# A nanobody against PqqC, mutation by mutation

The target is PqqC, an enzyme of pyrroloquinoline quinone biosynthesis, and the binder is a nanobody. All structures and binding effects described here are predicted by computer, not measured in a laboratory.

Target sequence: MLTQDLLALIDEKHLLKHPFYQAWSMGTLPIEVMKKYAEQYYHLERNFPNFLSAMLMSCDDESVRAHILDNFNDETGGSMNHRELWLQFGEAIGATREDMKNSEMLPETAAAIESFKELCSKSYLVGAAALAAYESQIPAIAAKKIEGLEKNYGVTEGIEFFRVHGIMDVKHANVWWDMIEAADLSDAQKEELRMASQKGAQVLWNFLDGILKAYMPEAVGMAC

Starting nanobody: QVQLVESGGGSVQAGGSLRLSCAASGTTFSDNTIGWFRQAPGKEREGVAALIGFFGATYYADSVKGRFTVSLDNAKNTVYLQMNSLKPEDTALYYCAAQELGSPLKLYEKLFDYWGQGTQVTVSA

Predicted complex (target, then binder):
């Protein structure tokens, strides 16, 4: 089944295998590096609704459109929108809202954003395969982040972002998988979706590489 | 070595209830996504319910939604499947399964690393 193949591709570069998250889990990631991570990830968080907007531009199926809009509304809705929740996390670990909002993007951060925009603009199915690589990993990552923050850094407040995404991104990823499973795809389209999921996983891996290269360069070689 | 052991299966009349249990050793269910699967005679095994151990988020197949409830007792490292308003169509061998890296609550068998041996549920008309 195509979806099983896509999940296998995503798992090859699963972010929990990355030295960044290994250091987070062991408590060896300096808090200063975690602050830089919060600054860089803010750019991904603030752009995520734009990836969904790009998918909407290519979508004419009413039920698919409704699902994309549901994800968009989850990300942007209410007084406790997800961008605000990320800012609260950054503050909980000593970052400032100013630094998160105004930080210069690392090349890998900018490349990840451009890659997701490009993939989501190609078609809503290519976008779904790419965003599934993103959102399907979030529940497990959120759990490990919460555990690491409490155990190794004493952070138990300002972490609502991870609780919300740990539950909500299960729903979001399943919607993407359901779209892909329902589609009648040619072999060429199946290969395009494999490449999209693989690219989505790879650019998120590269995003973490960029952070380690900039702020903790001695760690980069350990995963390779 | 991870082991999952199901119990609580049996026979019941339509409209009745049963509660299945799955106890784990060698892993902690709060670190896993747990799935319940079933295989009726002559049919393929299908996903019934799932739970993300850490967050408590649940998923149910449409055929059981509103009738079945999955829950976790962390202290006992045991997952339960409460099955109410049982129908003859619910007759199957029920399996507990777990996966460590947590996927979406799509119940694809190949995503689950650990499996129990199953417990039989029989619902008579």
């Amino acid at each position: 089944m195509l979806t099983q193949d896509l999940l296998a591709l995503i798992d090859e570069k699963h972010l929990l295998k990355h030295p960044f998250y290994q250091a987070w889990s062991m408590g060896t990631l300096p808090i200063e590096v975690m602050k830089k991570y919060a600054e860089q990830y803010y750019h991904l968080e603030r752009n995520f609704p734009n990836f969904l907007s790009a998918m909407l531009m290519s979508c004419d199926d009413e039920s698919v459109r409704a699902h994309i809009l549901d994800n968009f509304n989850d990300e942007t809705g209410g007084s406790m929108n997800h961008r605000e929740l990320w800012l609260q996390f950054g503050e909980a670990i000593g970052a400032t809202r100013e630094d998160m909002k105004n930080s210069e993007m690392l090349p890998e951060t900018a490349a990840a954003i451009e890659s997701f925009k490009e993939l989501c603009s190609k078609s809503y199915l290519v976008g779904a395969a790419a965003l599934a690589a993103y959102e399907s990993q979030i529940p497990a990552i959120a759990a490990k982040k919460i555990e690491g923050l409490e155990k190794n850094y004493g952070v138990t407040e300002g972490i609502e972002f991870f609780r919300v995404h740990g539950i909500m991104d299960v729903k979001h990823a399943n919607v993407w998988w359901d779209m892909i499973e329902a589609a009648d795809l040619s072999d060429a389209q199946k290969e395009e979706l494999r490449m999209a999921s693989q690219k989505g996983a790879q650019v998120l891996w590269n995003f973490l590489d960029g952070i380690l290269k900039a702020y903790m360069p001695e760690a980069v070689g350990m995963a390779c | 070595q991870v082991q999952l052991v199901e119990s609580g299966g049996g026979s019941v009349q339509a409209g009745g209830s049963l509660r299945l249990s799955c106890a784990a050793s060698g892993t902690t269910f709060s670190d896993n996504t747990i799935g319940w699967f079933r295989q009726a005679p002559g049919k393929e095994r299908e996903g019934v319910a799932a739970l993300i151990g850490f967050f408590g988020a649940t998923y149910y197949a449409d055929s059981v939604k509103g009738r079945f409830t999955v829950s976790l007792d962390n202290a006992k490292n045991t997952v339960y499947l409460q099955m109410n308003s049982l129908k003859p169509e619910d007759t199957a061998l029920y399996y507990c399964a777990a996966q460590e890296l947590g996927s979406p609550l799509k119940l694809y068998e190949k995503l689950f690393d650990y499996w129990g041996q199953g417990t039989q549920v029989t619902v008579s008309a």

Residues are numbered sequentially along each chain, not by an antibody scheme.

The starting design sits on a largely helical surface. In its CDR2 loop, Phe54 and Phe55 cover a patch around the target's Ala143 and Ile146. In CDR3, Lys106 forms salt bridges with the target's Asp178 and Glu181, while Tyr108 rests on the N-terminal helix. In CDR1, Asp31 lies near the target's Glu147. Each variant is compared with the parent sequence, the best design up to that point.

## 1. Lysine 106 to arginine

With lysine 106 mutated to arginine, the nanobody is more likely to bind, by the model. Arginine keeps the salt bridges to the target's Asp178 and Glu181 and the packing on Trp177, while adding contact with Leu7 and a hydrogen bond to Asn174. Its broad guanidinium group probably serves several partners better than lysine's amine can. The mutation is carried forward.

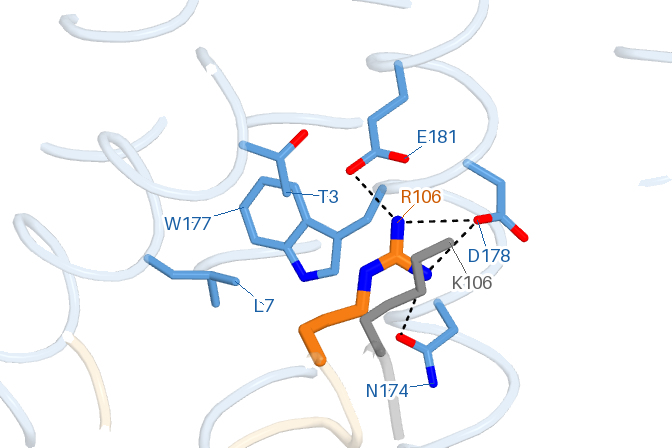
Lysine 106 to arginine near the target's Asn174, Trp177, Asp178 and Glu181, with the old side chain gray, the new one orange and target residues blue. Only one of the repeated predictions is pictured each time, with dashes for its possible hydrogen bonds; the discussion ignores those that don't recur across predictions.

## 2. Aspartate 31 to threonine

Changing aspartate 31 to threonine gives a variant that is superior by the score. Aspartate holds a negative charge near the target's Glu147, whereas neutral threonine only brushes Glu147 and Lys144. The gain probably comes from relieving repulsion, and Thr31 joins the parent sequence.

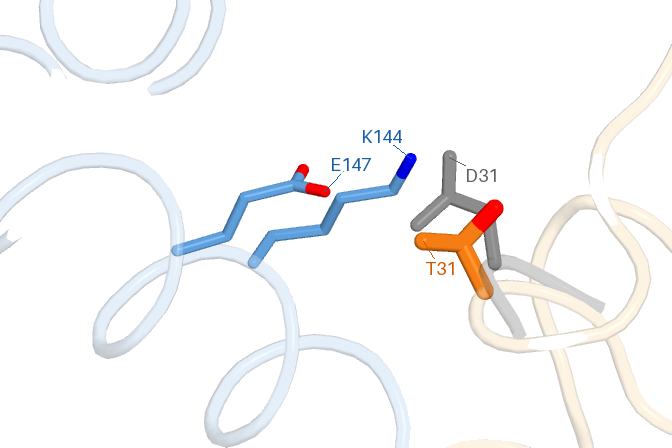
Aspartate 31 to threonine, beside the target's Lys144 and Glu147.

## 3. Tyrosine 108 to glutamine

Mutating tyrosine 108 to glutamine makes binding far less likely, by the model. Tyrosine packs against the target's Thr3, Gln4 and Leu7 and hydrogen-bonds to Glu181. Glutamine holds no lasting contact and the nanobody shifts, suggesting that the ring anchors this end of the interface. Tyr108 stays.

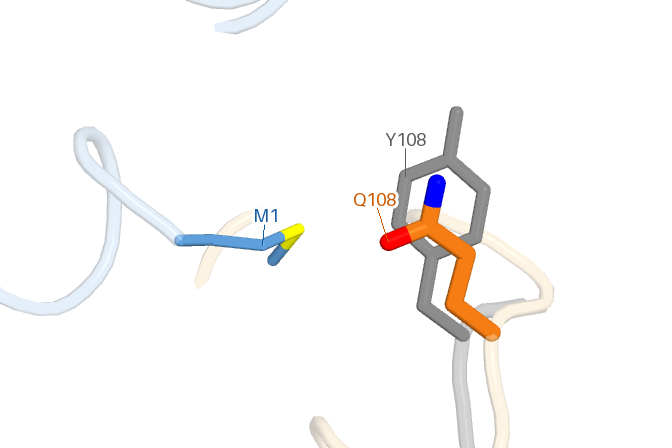
Tyrosine 108 to glutamine, with the target's Met1 and the old binder superimposed on the new pose.

## 4. Phenylalanine 54 to leucine

The mutation of phenylalanine 54 to leucine is far inferior by the score and is dropped. Both side chains touch the target's Ala143 and Ile146, so the local contacts do not explain the loss. A flat ring may cover this patch better, and the binder's Lys110 also loses its distant salt bridge to the target's Asp5.

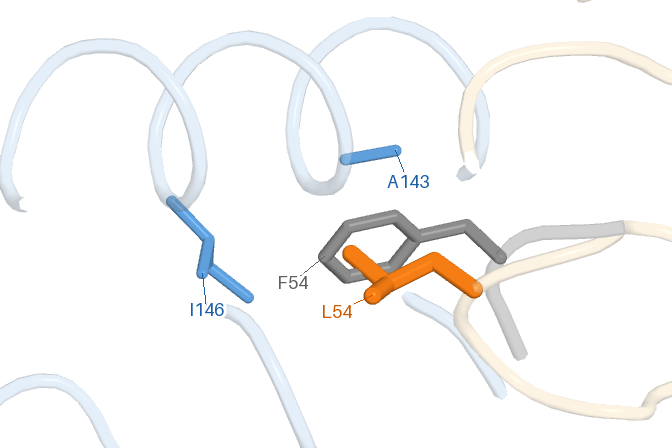
Phenylalanine 54 to leucine, against the target's Ala143 and Ile146.

## 5. Threonine 31 to aspartate and glutamine 99 to lysine

This variant pairs threonine 31 to aspartate with glutamine 99 to lysine, and is less likely to bind, by the model. In CDR3, Lys99 forms a salt bridge with the target's Asp11, which glutamine only grazes, but Asp31 again faces the target's Glu147. Variant 2 suggests that this repulsion contributes, while lysine's own effect remains unknown. Neither mutation is kept.

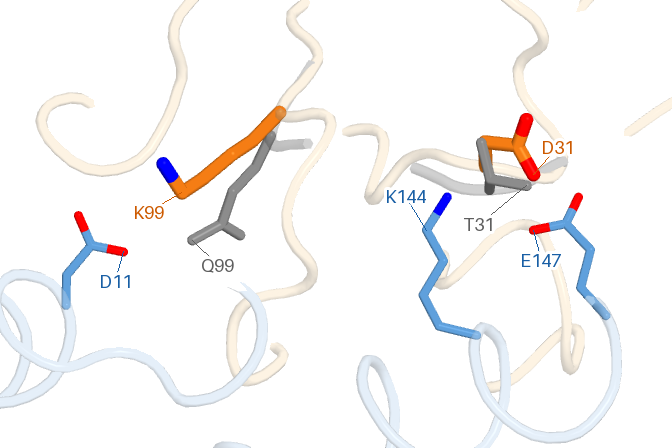
Threonine 31 to aspartate and glutamine 99 to lysine, with the target's Asp11, Lys144 and Glu147.

## 6. Phenylalanine 55 to methionine

Changing phenylalanine 55 to methionine leaves the design far inferior by the score. The ring nestles among the target's Pro139, Ala142, Ala143, Ile146, Gly166 and Ile167, but with methionine the nanobody cannot be placed reliably. Greasiness alone seems insufficient here, and Phe55 remains.

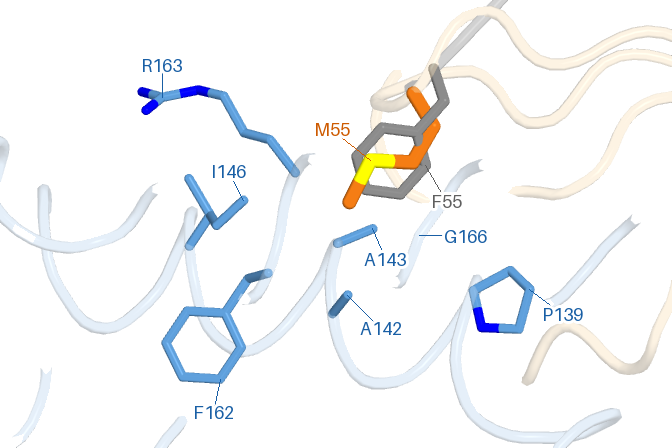
Phenylalanine 55 to methionine, near the target's Pro139, Ala142, Ala143, Ile146 and Gly166.

## 7. Arginine 106 to asparagine

With arginine 106 mutated to asparagine, the model finds binding much less likely. The short, neutral amide makes only glancing contact with the target's Leu7, giving up Asn174, Trp177 and the salt bridges. It apparently lacks both the reach and the charge for this site, and the parent sequence stands.

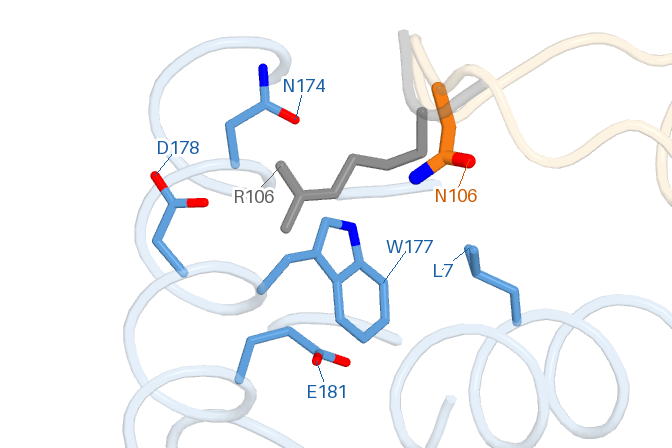
Arginine 106 to asparagine, with the target's Leu7, Asn174, Trp177, Asp178 and Glu181.

## 8. Leucine 101 to methionine and tyrosine 108 to leucine

Together, leucine 101 to methionine and tyrosine 108 to leucine are inferior by the score. In CDR3, Met101 keeps the target's His14 and Leu16 and adds Lys17. Leu108 retains only the target's Gln4 and cannot hydrogen-bond to Glu181. Variant 3 makes the missing tyrosine a plausible cause, though the effects are not separated. Both mutations are dropped.

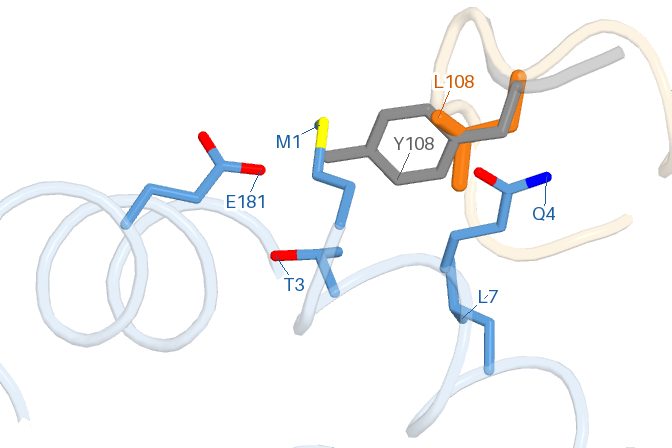
Tyrosine 108 to leucine, beside the target's Thr3, Gln4, Leu7 and Glu181.

## 9. Arginine 106 to phenylalanine and lysine 110 to arginine

Combining arginine 106 to phenylalanine with lysine 110 to arginine makes the nanobody far less likely to bind, by the model. No dependable pose emerges. Arginine preserves the charge with which CDR3's Lys110 engages the target's Asp5, but phenylalanine cannot form salt bridges with Asp178 and Glu181. That makes position 106 the likelier cause, without proving it. Neither mutation is carried forward.

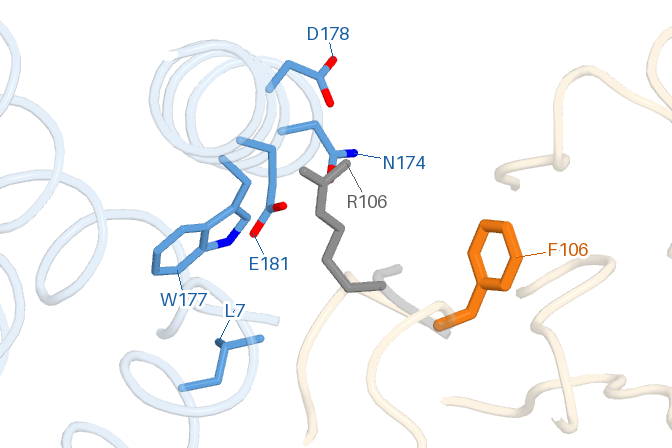
Arginine 106 to phenylalanine, with the target's Trp177, Asp178 and Glu181.

## 10. Isoleucine 52 to tyrosine

Mutating isoleucine 52 to tyrosine leaves the design about level by the score. This CDR2 isoleucine only skims the target's Pro139 and Val170, while tyrosine packs on Pro139 and hydrogen-bonds to its backbone. Losses elsewhere, including the bridge from the binder's Lys110 to the target's Asp5, may offset this. Ile52 stays.

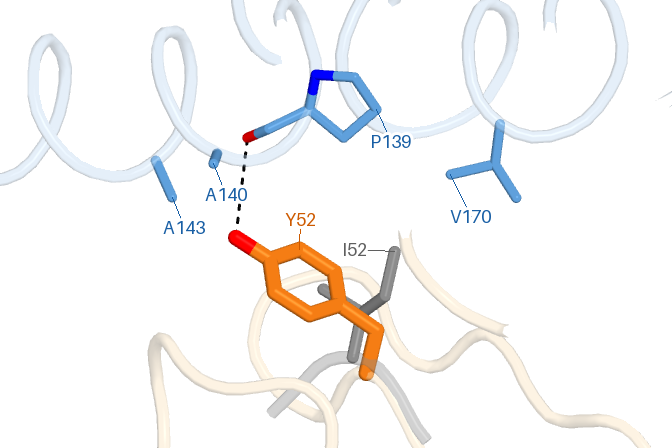
Isoleucine 52 to tyrosine, near the target's Pro139 and Val170.

## 11. Arginine 106 to histidine

The variant with arginine 106 changed to histidine is far inferior by the score. Histidine still packs on the target's Trp177 and hydrogen-bonds to Asn174, but it is shorter, usually uncharged, and forms no salt bridge. This points to a need for a long, positive side chain, and Arg106 is retained.

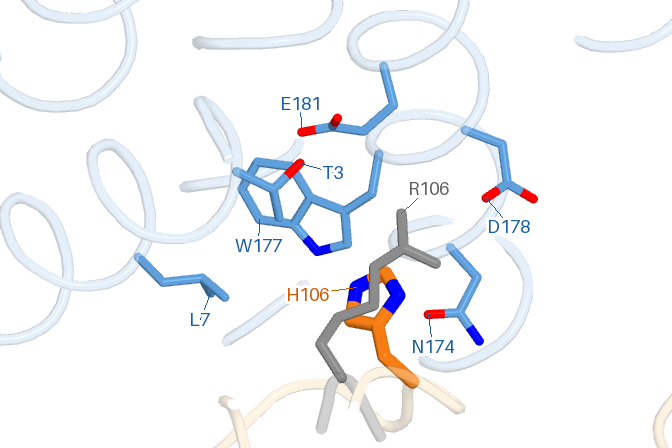
Arginine 106 to histidine, with the target's Asn174, Trp177, Asp178 and Glu181.

## 12. Alanine 57 to valine and lysine 110 to arginine

With alanine 57 changed to valine and lysine 110 to arginine, binding becomes far more likely, by the model. In CDR2, alanine has no stable contact, whereas the larger valine reaches the target's Ile167 and Val170. Arg110, like lysine, packs on the target's Gln4 and pairs with Asp5. The added hydrophobic packing may help, but neither mutation is tested alone. Both enter the parent sequence.

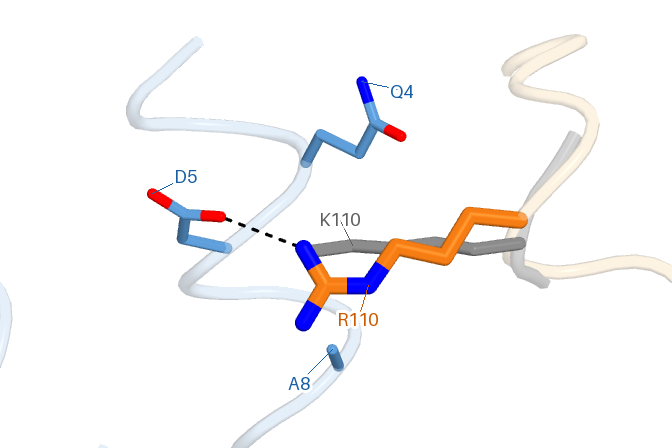
Lysine 110 to arginine, beside the target's Gln4, Asp5 and Ala8.

## 13. Leucine 101 to tyrosine

After leucine 101 is mutated to tyrosine, the nanobody is about as likely to bind as before, by the model. Either residue packs on the target's His14, Leu16 and Lys17 and hydrogen-bonds to His14 through its own backbone. The site seems to tolerate extra bulk without rewarding it, and Leu101 remains.

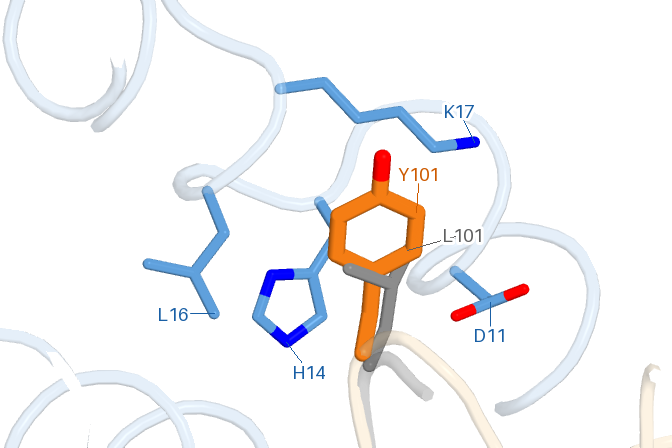
Leucine 101 to tyrosine, against the target's His14, Leu16 and Lys17.

## 14. Phenylalanine 55 to tyrosine

By the score, changing phenylalanine 55 to tyrosine is far inferior. Tyrosine hydrogen-bonds to the target's backbone at Pro139 and Ala143, but loses packing on Ala142, Ala143, Ile146 and Arg163. Its hydroxyl probably displaces the ring from a snug, nonpolar seat. The mutation is discarded.

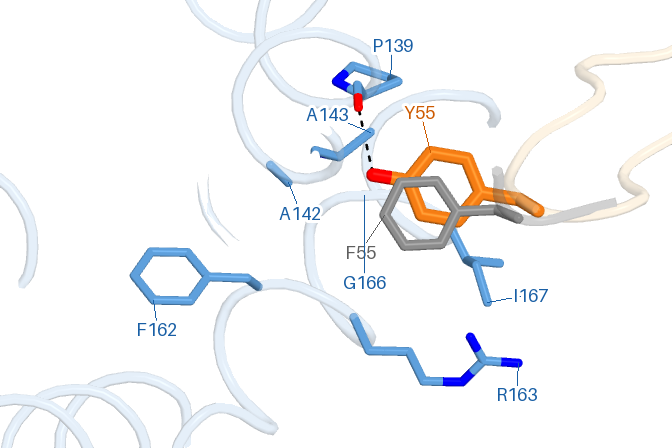
Phenylalanine 55 to tyrosine, among the target's Pro139, Ala142, Ala143, Arg163, Gly166 and Ile167.

## The resulting design

The best design is variant 12, carrying Thr31, Val57, Arg106 and Arg110. It is far more likely to bind than the starting nanobody, by the model, and its interface is confidently predicted.

Final nanobody: QVQLVESGGGSVQAGGSLRLSCAASGTTFSTNTIGWFRQAPGKEREGVAALIGFFGVTYYADSVKGRFTVSLDNAKNTVYLQMNSLKPEDTALYYCAAQELGSPLRLYERLFDYWGQGTQVTVSA

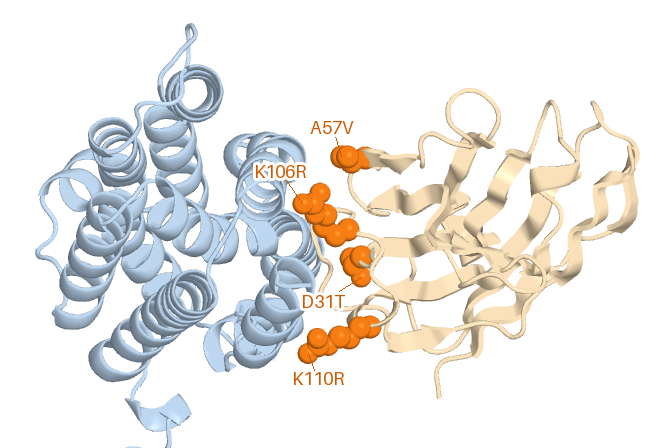
The final complex, with the target pale blue, the binder pale orange and side chains that differ from the start as orange spheres.

## What the target asks of a binder

The predictions favor phenylalanine at binder positions 54 and 55, over the target's patch around Ala143 and Ile146. They favor arginine at 106, facing the target's Trp177, Asp178 and Glu181, and tyrosine at 108, combining ring packing with a hydrogen bond. Valine at 57 and arginine at 110 are favored as a pair, while positions 52 and 101 accept tyrosine without benefit.

The predictions argue against a negative charge at 31 near the target's Glu147, a short or uncharged residue at 106, and removing the ring at 54, 55 or 108. At 55, even an added hydroxyl is disfavored, apparently because new hydrogen bonds do not repay the lost fit.